# Fitting a nanobody to a Streptomyces acyl carrier protein

How does a binder cover exposed hydrophobic side chains when charged ones sit right beside them? That is the problem at this mostly helical site on a Streptomyces acyl carrier protein, where leucines and valines lie among acidic residues and a lysine.

The target sequence: MYEKVKSLLTDVFKVPEDQITPESTLEMLGLDSLAAVEFALALEKDFGVEVSDDEVVELERLDKIVDLVESRVRAA

The starting nanobody (VHH): QVQLQESGGGLVQAGGSLRLSCVASGRISDDDLTVWFRQAPGKERKFVAAIRGGETKYAESVKGRFTISRDNAKNTVHLQMNSLKPEDTAVYYCHSGPYGGGLSYWGKGTQVTVSS

Folding the sequences together gives this model.
């Protein structure tokens, strides 16, 4: 899951791969509130789960966001 | 290139309705993401609703009251706002651009004021 989300950030959001770690926050990666909405929508589309921009912003860290997505994929 | 213009704001009593429009000066693709945000005085800009192709998404605070729609023939995205509350008072902005970044476009905003 993490590697797929990392690929989404590099390919779609053009985040440099070497800046992405599990501990990265969206702010540290240069993503603003619009990008957070786009990221949440991309996660929903790519993984078939509901994710809100509020949840993405609240979790902040990439590893926590990935954990949320994984848990919702398994619960589906 | 593409410019966006919001319209349809105004003063309305609580329980009333308004229909906002976001008109693009150029063609916007069915794959473009169009998002309505709102910003109340002294607060951060907050997500309201989004549309891309046939898919829509709403903030929890507006679900069941607001409807986003797209008129491709007129390059226009609408936000139908029903059952308005004083807490909906804000400047409403539309933003549109290719999914996943690239060039994106913001409007100037349109004021919505809901009186009790």

Numbering is sequential along each chain, not by an antibody scheme. All structures and binding effects here are computed, not measured.

At the outset, binder Val35, Phe37, His95 and Trp106 gather around target Leu34, while binder Leu33 and Lys57 meet target Leu41. Each trial modifies the current lead, initially this starting design, and is compared with it.

## L33R + A50I + K57Y

What happens with arginine in CDR1, plus isoleucine and tyrosine in CDR2? The variant underperforms in silico. Binder Leu33 originally rests on target Glu38 and Leu41, Ala50 grazes Leu41, and Lys57 forms a salt bridge with target Glu44. No reliable pose emerges, and no single substitution can be blamed.

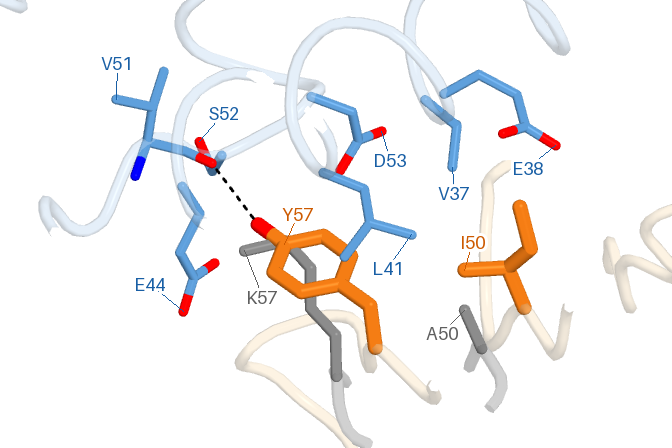
K57Y and A50I near target Val37, Leu41 and Glu44, with old side chains gray, new ones orange and target residues blue. In every panel, a dashed line is a polar contact in that particular model; only those that persist from model to model count as bonds in the text.

## R52E

What does reversing a CDR2 charge do? Predicted affinity increases. Binder Arg52 sits against the similarly charged target Lys45, whereas Glu52 forms a salt bridge with it, so attraction probably replaces repulsion. Binder Tyr99 also gains contact with target Leu41. R52E is carried forward.

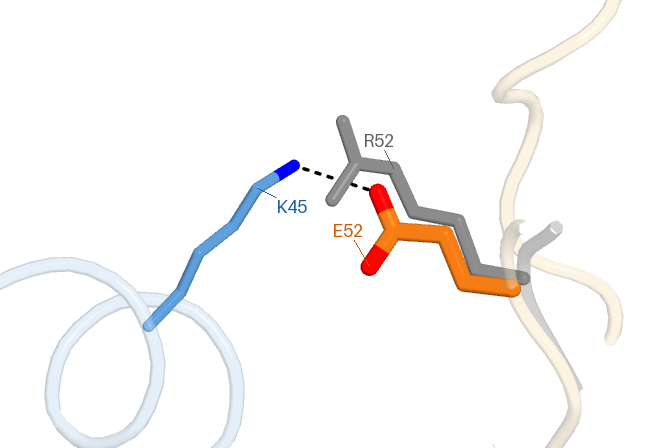
R52E beside target Lys45.

## K57F + Y99G + G100F

Suppose CDR2 gains a ring and CDR3's aromatic side chain moves one position along? Predicted affinity decreases. In the current lead, binder Tyr99 covers target Glu38, Leu41 and Ala42, and the Gly100 backbone hydrogen-bonds to Glu38. Both change, along with the lysine pairing with target Glu44, and the new contacts are uncertain.

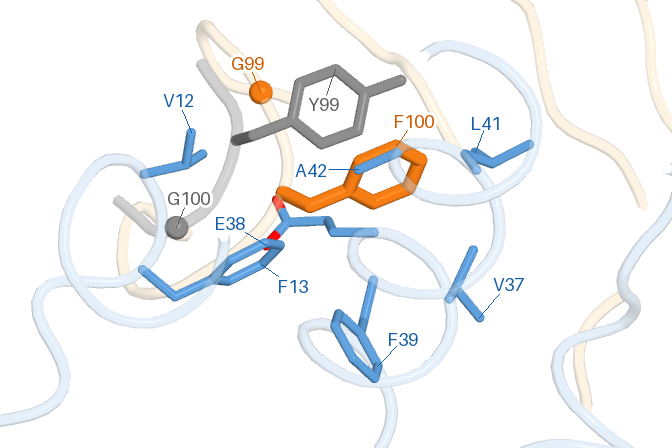
G100F and Y99G laid onto the earlier pose, near target Glu38, Leu41 and Ala42.

## G101R

How does an added positive charge in CDR3 fare against this acidic target? Predicted affinity is essentially unchanged. Neither glycine nor arginine holds a steady target contact here. A salt bridge appears between binder Lys46 and target Asp54, but the substitution is not kept.

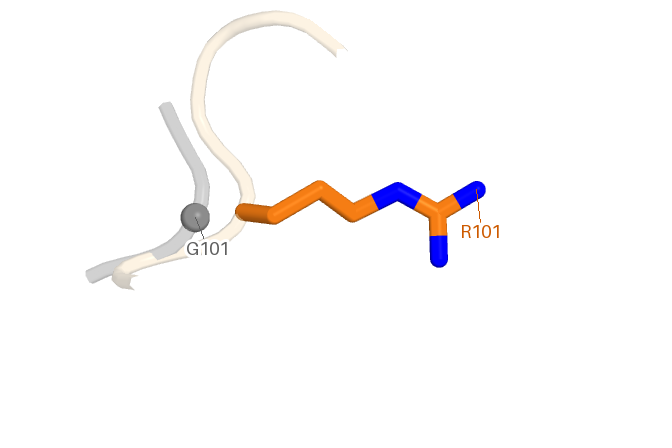
G101R, with no target residue close enough to draw.

## K57V

What if CDR2's lysine alone becomes valine? The design underperforms in silico, and its placement is uncertain. Binder Lys57 lies on target Leu41, pairs with Glu44 and hydrogen-bonds to the Val51 backbone. Valine's side chain can make neither polar contact, and the current lead seems to depend on them.

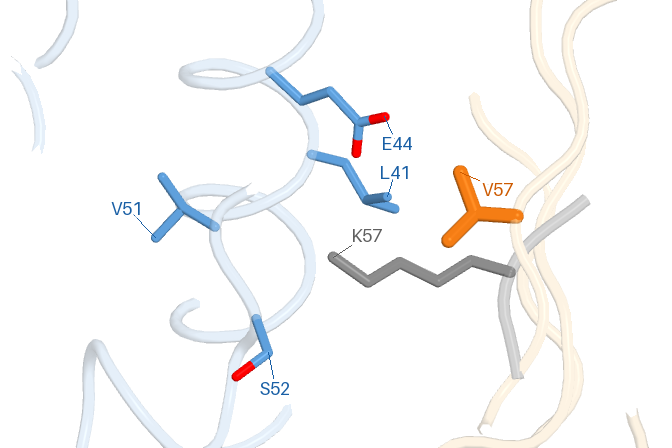
K57V near target Leu41, Glu44 and Val51.

## K57D + Y99W + G101H

Where does an acid in CDR2, with tryptophan and histidine in CDR3, take the design? Predicted affinity decreases sharply, with no dependable pose. Binder Asp57 could repel target Glu44, and tryptophan may not fit where Tyr99 lies against the target helix, but these effects cannot be separated.

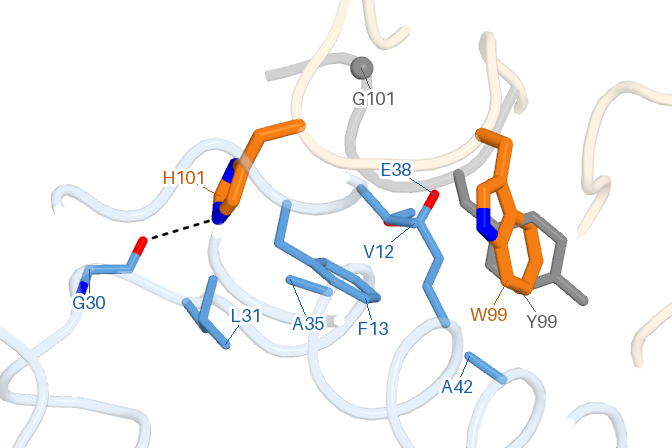
Y99W and G101H near target Val12, Glu38 and Ala42.

## K57V + Y99S

What comes of shortening side chains in both CDR2 and CDR3? This variant underperforms heavily in silico and cannot be placed reliably. The drop exceeds that of K57V alone, suggesting that serine cannot replace the tyrosine ring's packing against target Glu38, Leu41 and Ala42.

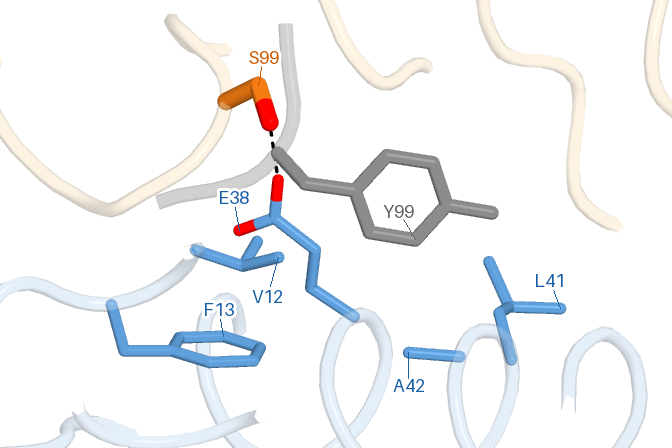
Y99S near target Glu38, Leu41 and Ala42.

## L33V + E52K + K57L

And a smaller CDR1 residue, with lysine and leucine in CDR2? Predicted affinity decreases steeply. Binder Lys52 would restore a like charge beside target Lys45, Leu57 cannot form a salt bridge with target Glu44, and Val33 has less reach toward target Leu41. These are inferences, since the pose is unresolved.

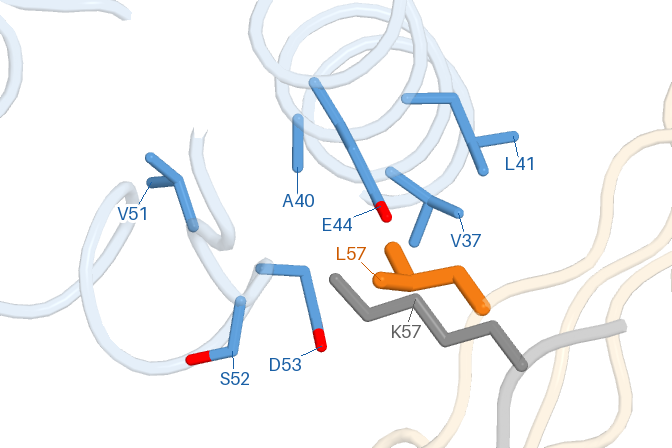
K57L near target Leu41, Glu44 and Val51.

## H95W

How does a larger ring at the base of CDR3 perform? It underperforms by a wide margin in silico. Binder His95 belongs to the cluster around target Leu34. Tryptophan may overcrowd that cluster, though there is no trustworthy structure to confirm it.

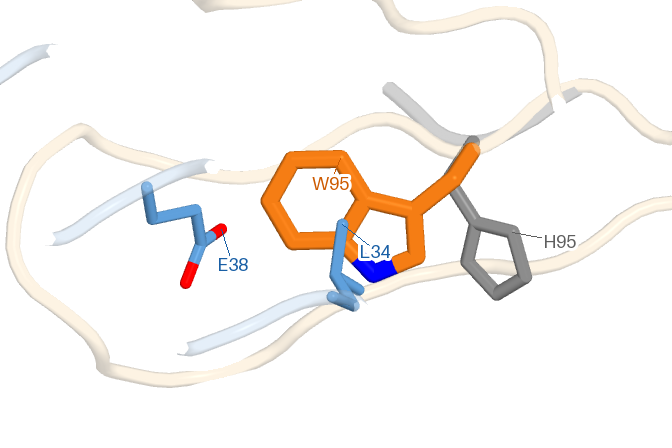
H95W laid onto the earlier pose, beside target Leu34 and Glu38.

## L33Y + A50M

What does extra bulk in CDR1 and CDR2 bring? A large decrease in predicted affinity follows, and the binding geometry is unclear. Binder Leu33 already presses on target Leu41, and Ala50 just reaches it. Enlarging both may leave that leucine too little room.

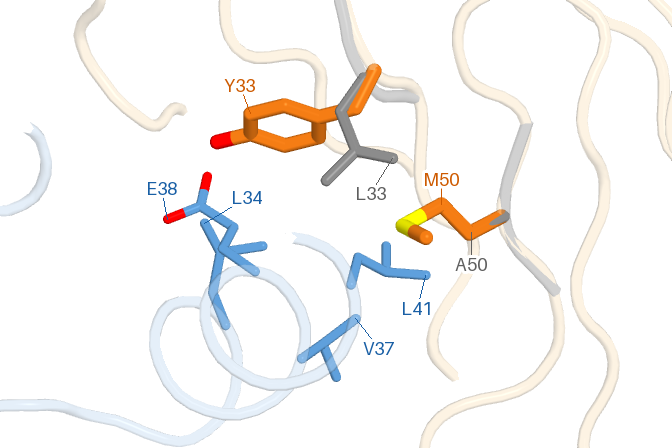
L33Y and A50M laid onto the earlier pose, near target Val37, Glu38 and Leu41.

## K57L

How does leucine alone compare with CDR2's lysine? It underperforms in silico, without a settled pose. Leucine reaches further than valine but is equally uncharged, again suggesting that hydrophobic contact does not replace the polar links to target Glu44 and Val51 in the current lead.

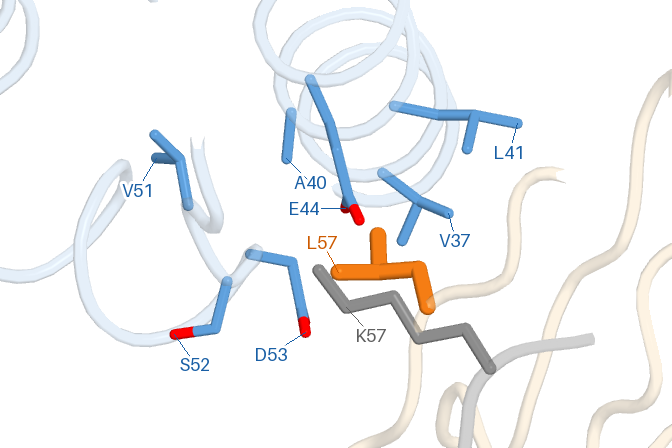
K57L beside target Leu41, Glu44 and Val51.

## Y99W + G100P + G101E

What if three consecutive CDR3 residues change? Predicted affinity decreases, and the new contacts cannot be assigned. Proline restricts the backbone where binder Gly100 hydrogen-bonds to target Glu38, tryptophan enlarges a packed ring, and glutamate adds negative charge against an acidic target. Any could contribute.

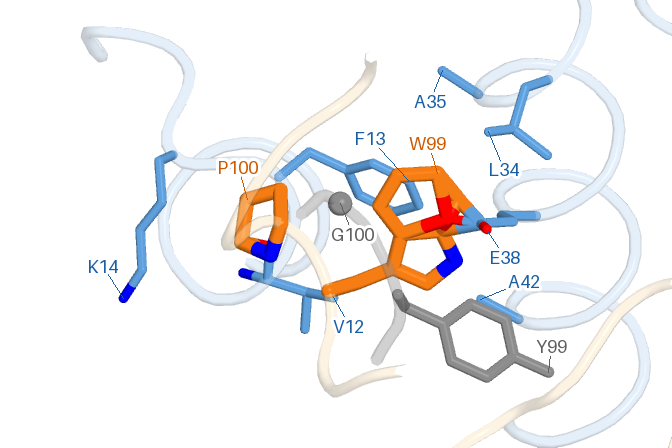
Y99W and G100P near target Val12, Phe13 and Glu38.

## L33Y + Y99G + G100S

Suppose CDR1 gains a tyrosine while CDR3 loses one and gains a serine? The variant strongly underperforms in silico, with no credible pose. Binder Leu33 and Tyr99 both touch target Leu41, so its packing is plausibly disturbed. Serine might also alter the backbone bond to target Glu38.

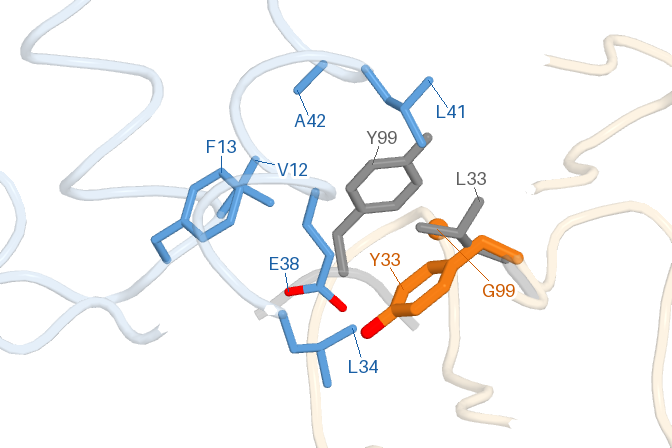
L33Y and Y99G laid onto the earlier pose, near target Glu38, Leu41 and Ala42.

## G100V

What does a branched side chain do at this CDR3 glycine? Predicted affinity decreases. Glycine allows backbone shapes that valine disfavors, and the hydrogen bond to target Glu38 may need one of them. The modelled complex is too uncertain to tell.

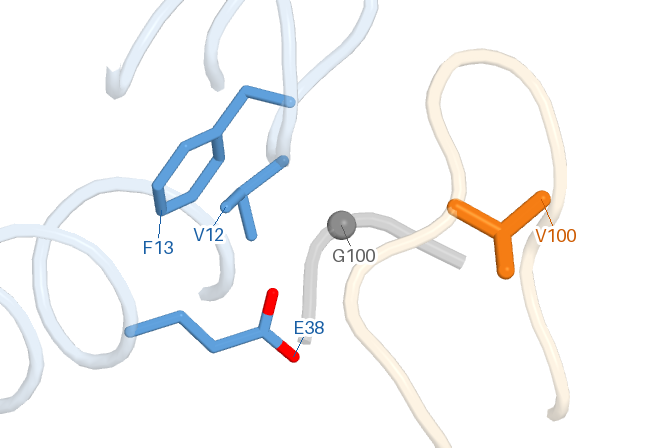
G100V near target Val12, Phe13 and Glu38.

## Y99E

And an acid in place of the CDR3 tyrosine? It underperforms in silico and has no well-defined pose. Glutamate removes the ring covering target Leu41 and Ala42 and would put a like charge near target Glu38. Both probably cost something.

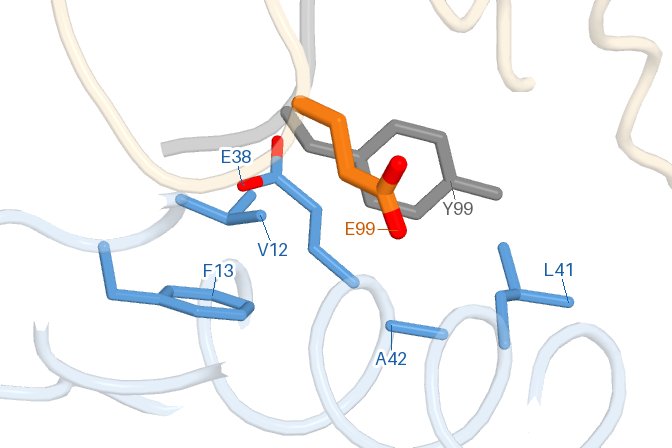
Y99E near target Glu38, Leu41 and Ala42.

## V35M + E55F

How do methionine in CDR1 and phenylalanine in CDR2 fare together? They outperform the current lead by a wide margin in silico, and both are carried forward.

Binder Glu55 has no steady target contact, whereas Phe55 lies against target Leu41 and Glu44. Binder Val35 lightly brushes target Leu34 and Val37, and Met35 extends that light touch to Glu38 and Leu41. Binder Ala50, Glu52 and Lys57 gain packing against target Leu41, Lys45 and Glu44, respectively, although Lys57 loses its hydrogen bond to target Val51. Better burial of Leu41 is a likely explanation, but neither substitution is tested alone.

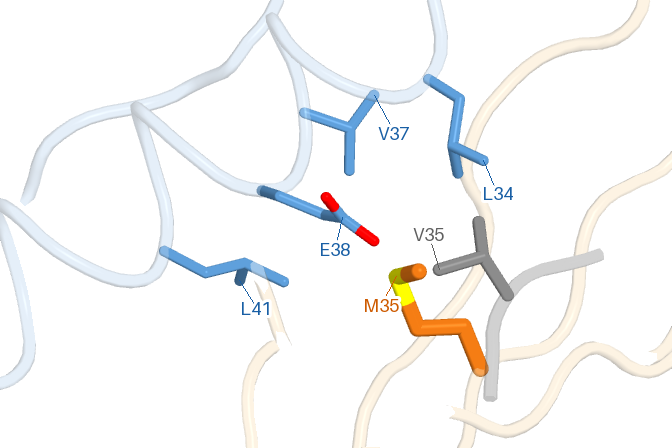
V35M near target Leu34, Val37, Glu38 and Leu41.

## A50W

What happens when CDR2's alanine becomes tryptophan? Predicted affinity decreases greatly. The methyl group of binder Ala50 now sits directly against target Leu41, so an indole probably has no room. No reliable placement is found.

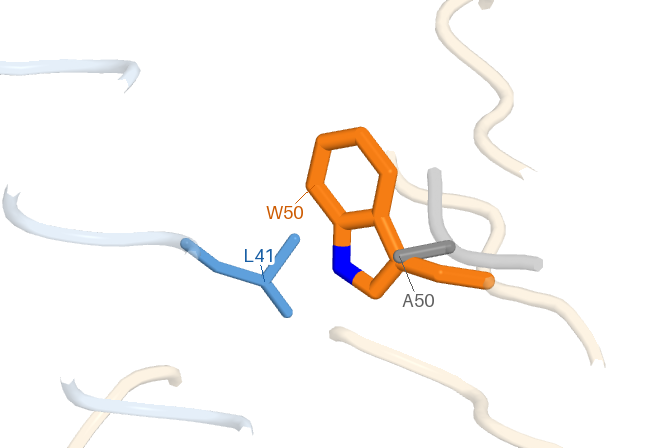
A50W beside target Leu41.

## D30S + K57V + P98E

What results from one substitution in each CDR? The variant outperforms the current lead in silico, and all three are kept. Binder position 30 has no steady target contact before or after, and position 98 only skims target Glu38 either way. Binder Val57 retains packing against target Leu41 and Glu44 but gives up the salt bridge.

These contacts do not explain the gain. K57V alone lowers predicted affinity in an earlier lead, so context appears to matter: perhaps the packing added with Met35 and Phe55 makes the salt bridge dispensable, or the accompanying substitutions compensate.

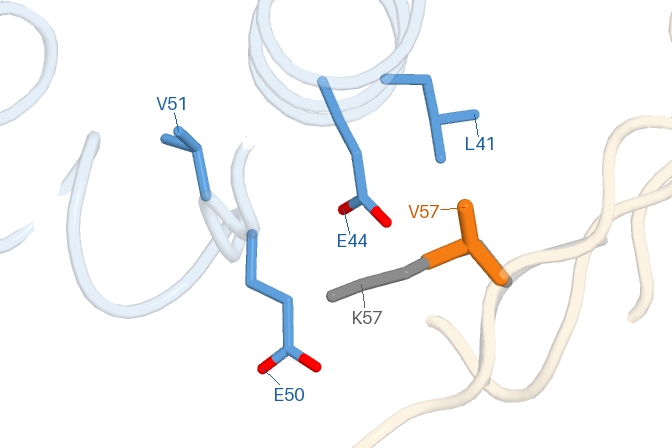
K57V near target Leu41, Glu44, Glu50 and Val51.

## D30S + V35M + R52E + E55F + K57V + P98E

The best design overall carries these six substitutions. It far outperforms the start in silico, and its interface is predicted with confidence.

Its sequence: QVQLQESGGGLVQAGGSLRLSCVASGRISSDDLTMWFRQAPGKERKFVAAIEGGFTVYAESVKGRFTISRDNAKNTVHLQMNSLKPEDTAVYYCHSGEYGGGLSYWGKGTQVTVSS

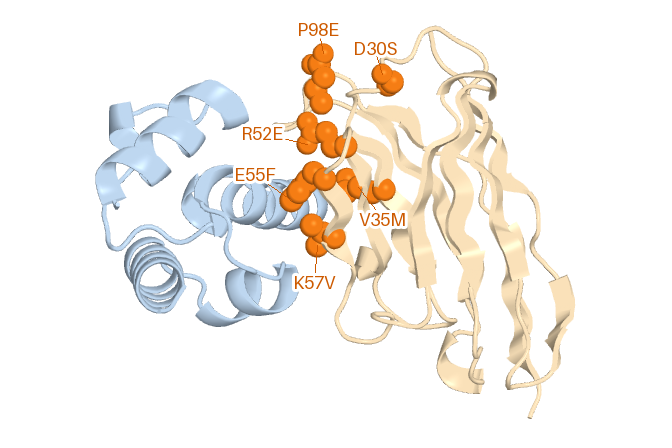
The final complex, with the target pale blue, the binder pale orange and side chains that differ from the start as orange spheres.

## What this target wants

The predictions favor hydrophobic cover for two target leucines. Binder Phe37, His95 and Trp106 surround Leu34, while binder Leu33, Met35, Phe47, Ala50, Phe55, Val57 and Tyr99 enclose Leu41.

Around that core they favor complementary charges, most clearly an acid at binder position 52 facing target Lys45. In the final model, framework Lys46 and Lys63 also pair with target Asp54 and Glu50. Binder position 57 does best as lysine in the earlier leads, and valine is accepted only alongside the later substitutions.

The predictions also favor keeping binder position 50 small, histidine at 95, tyrosine at 99 and glycine at 100, whose backbone bonds to target Glu38. They disfavor tryptophan at 50 or 95, a positive charge at 52, and loss of the ring at 99.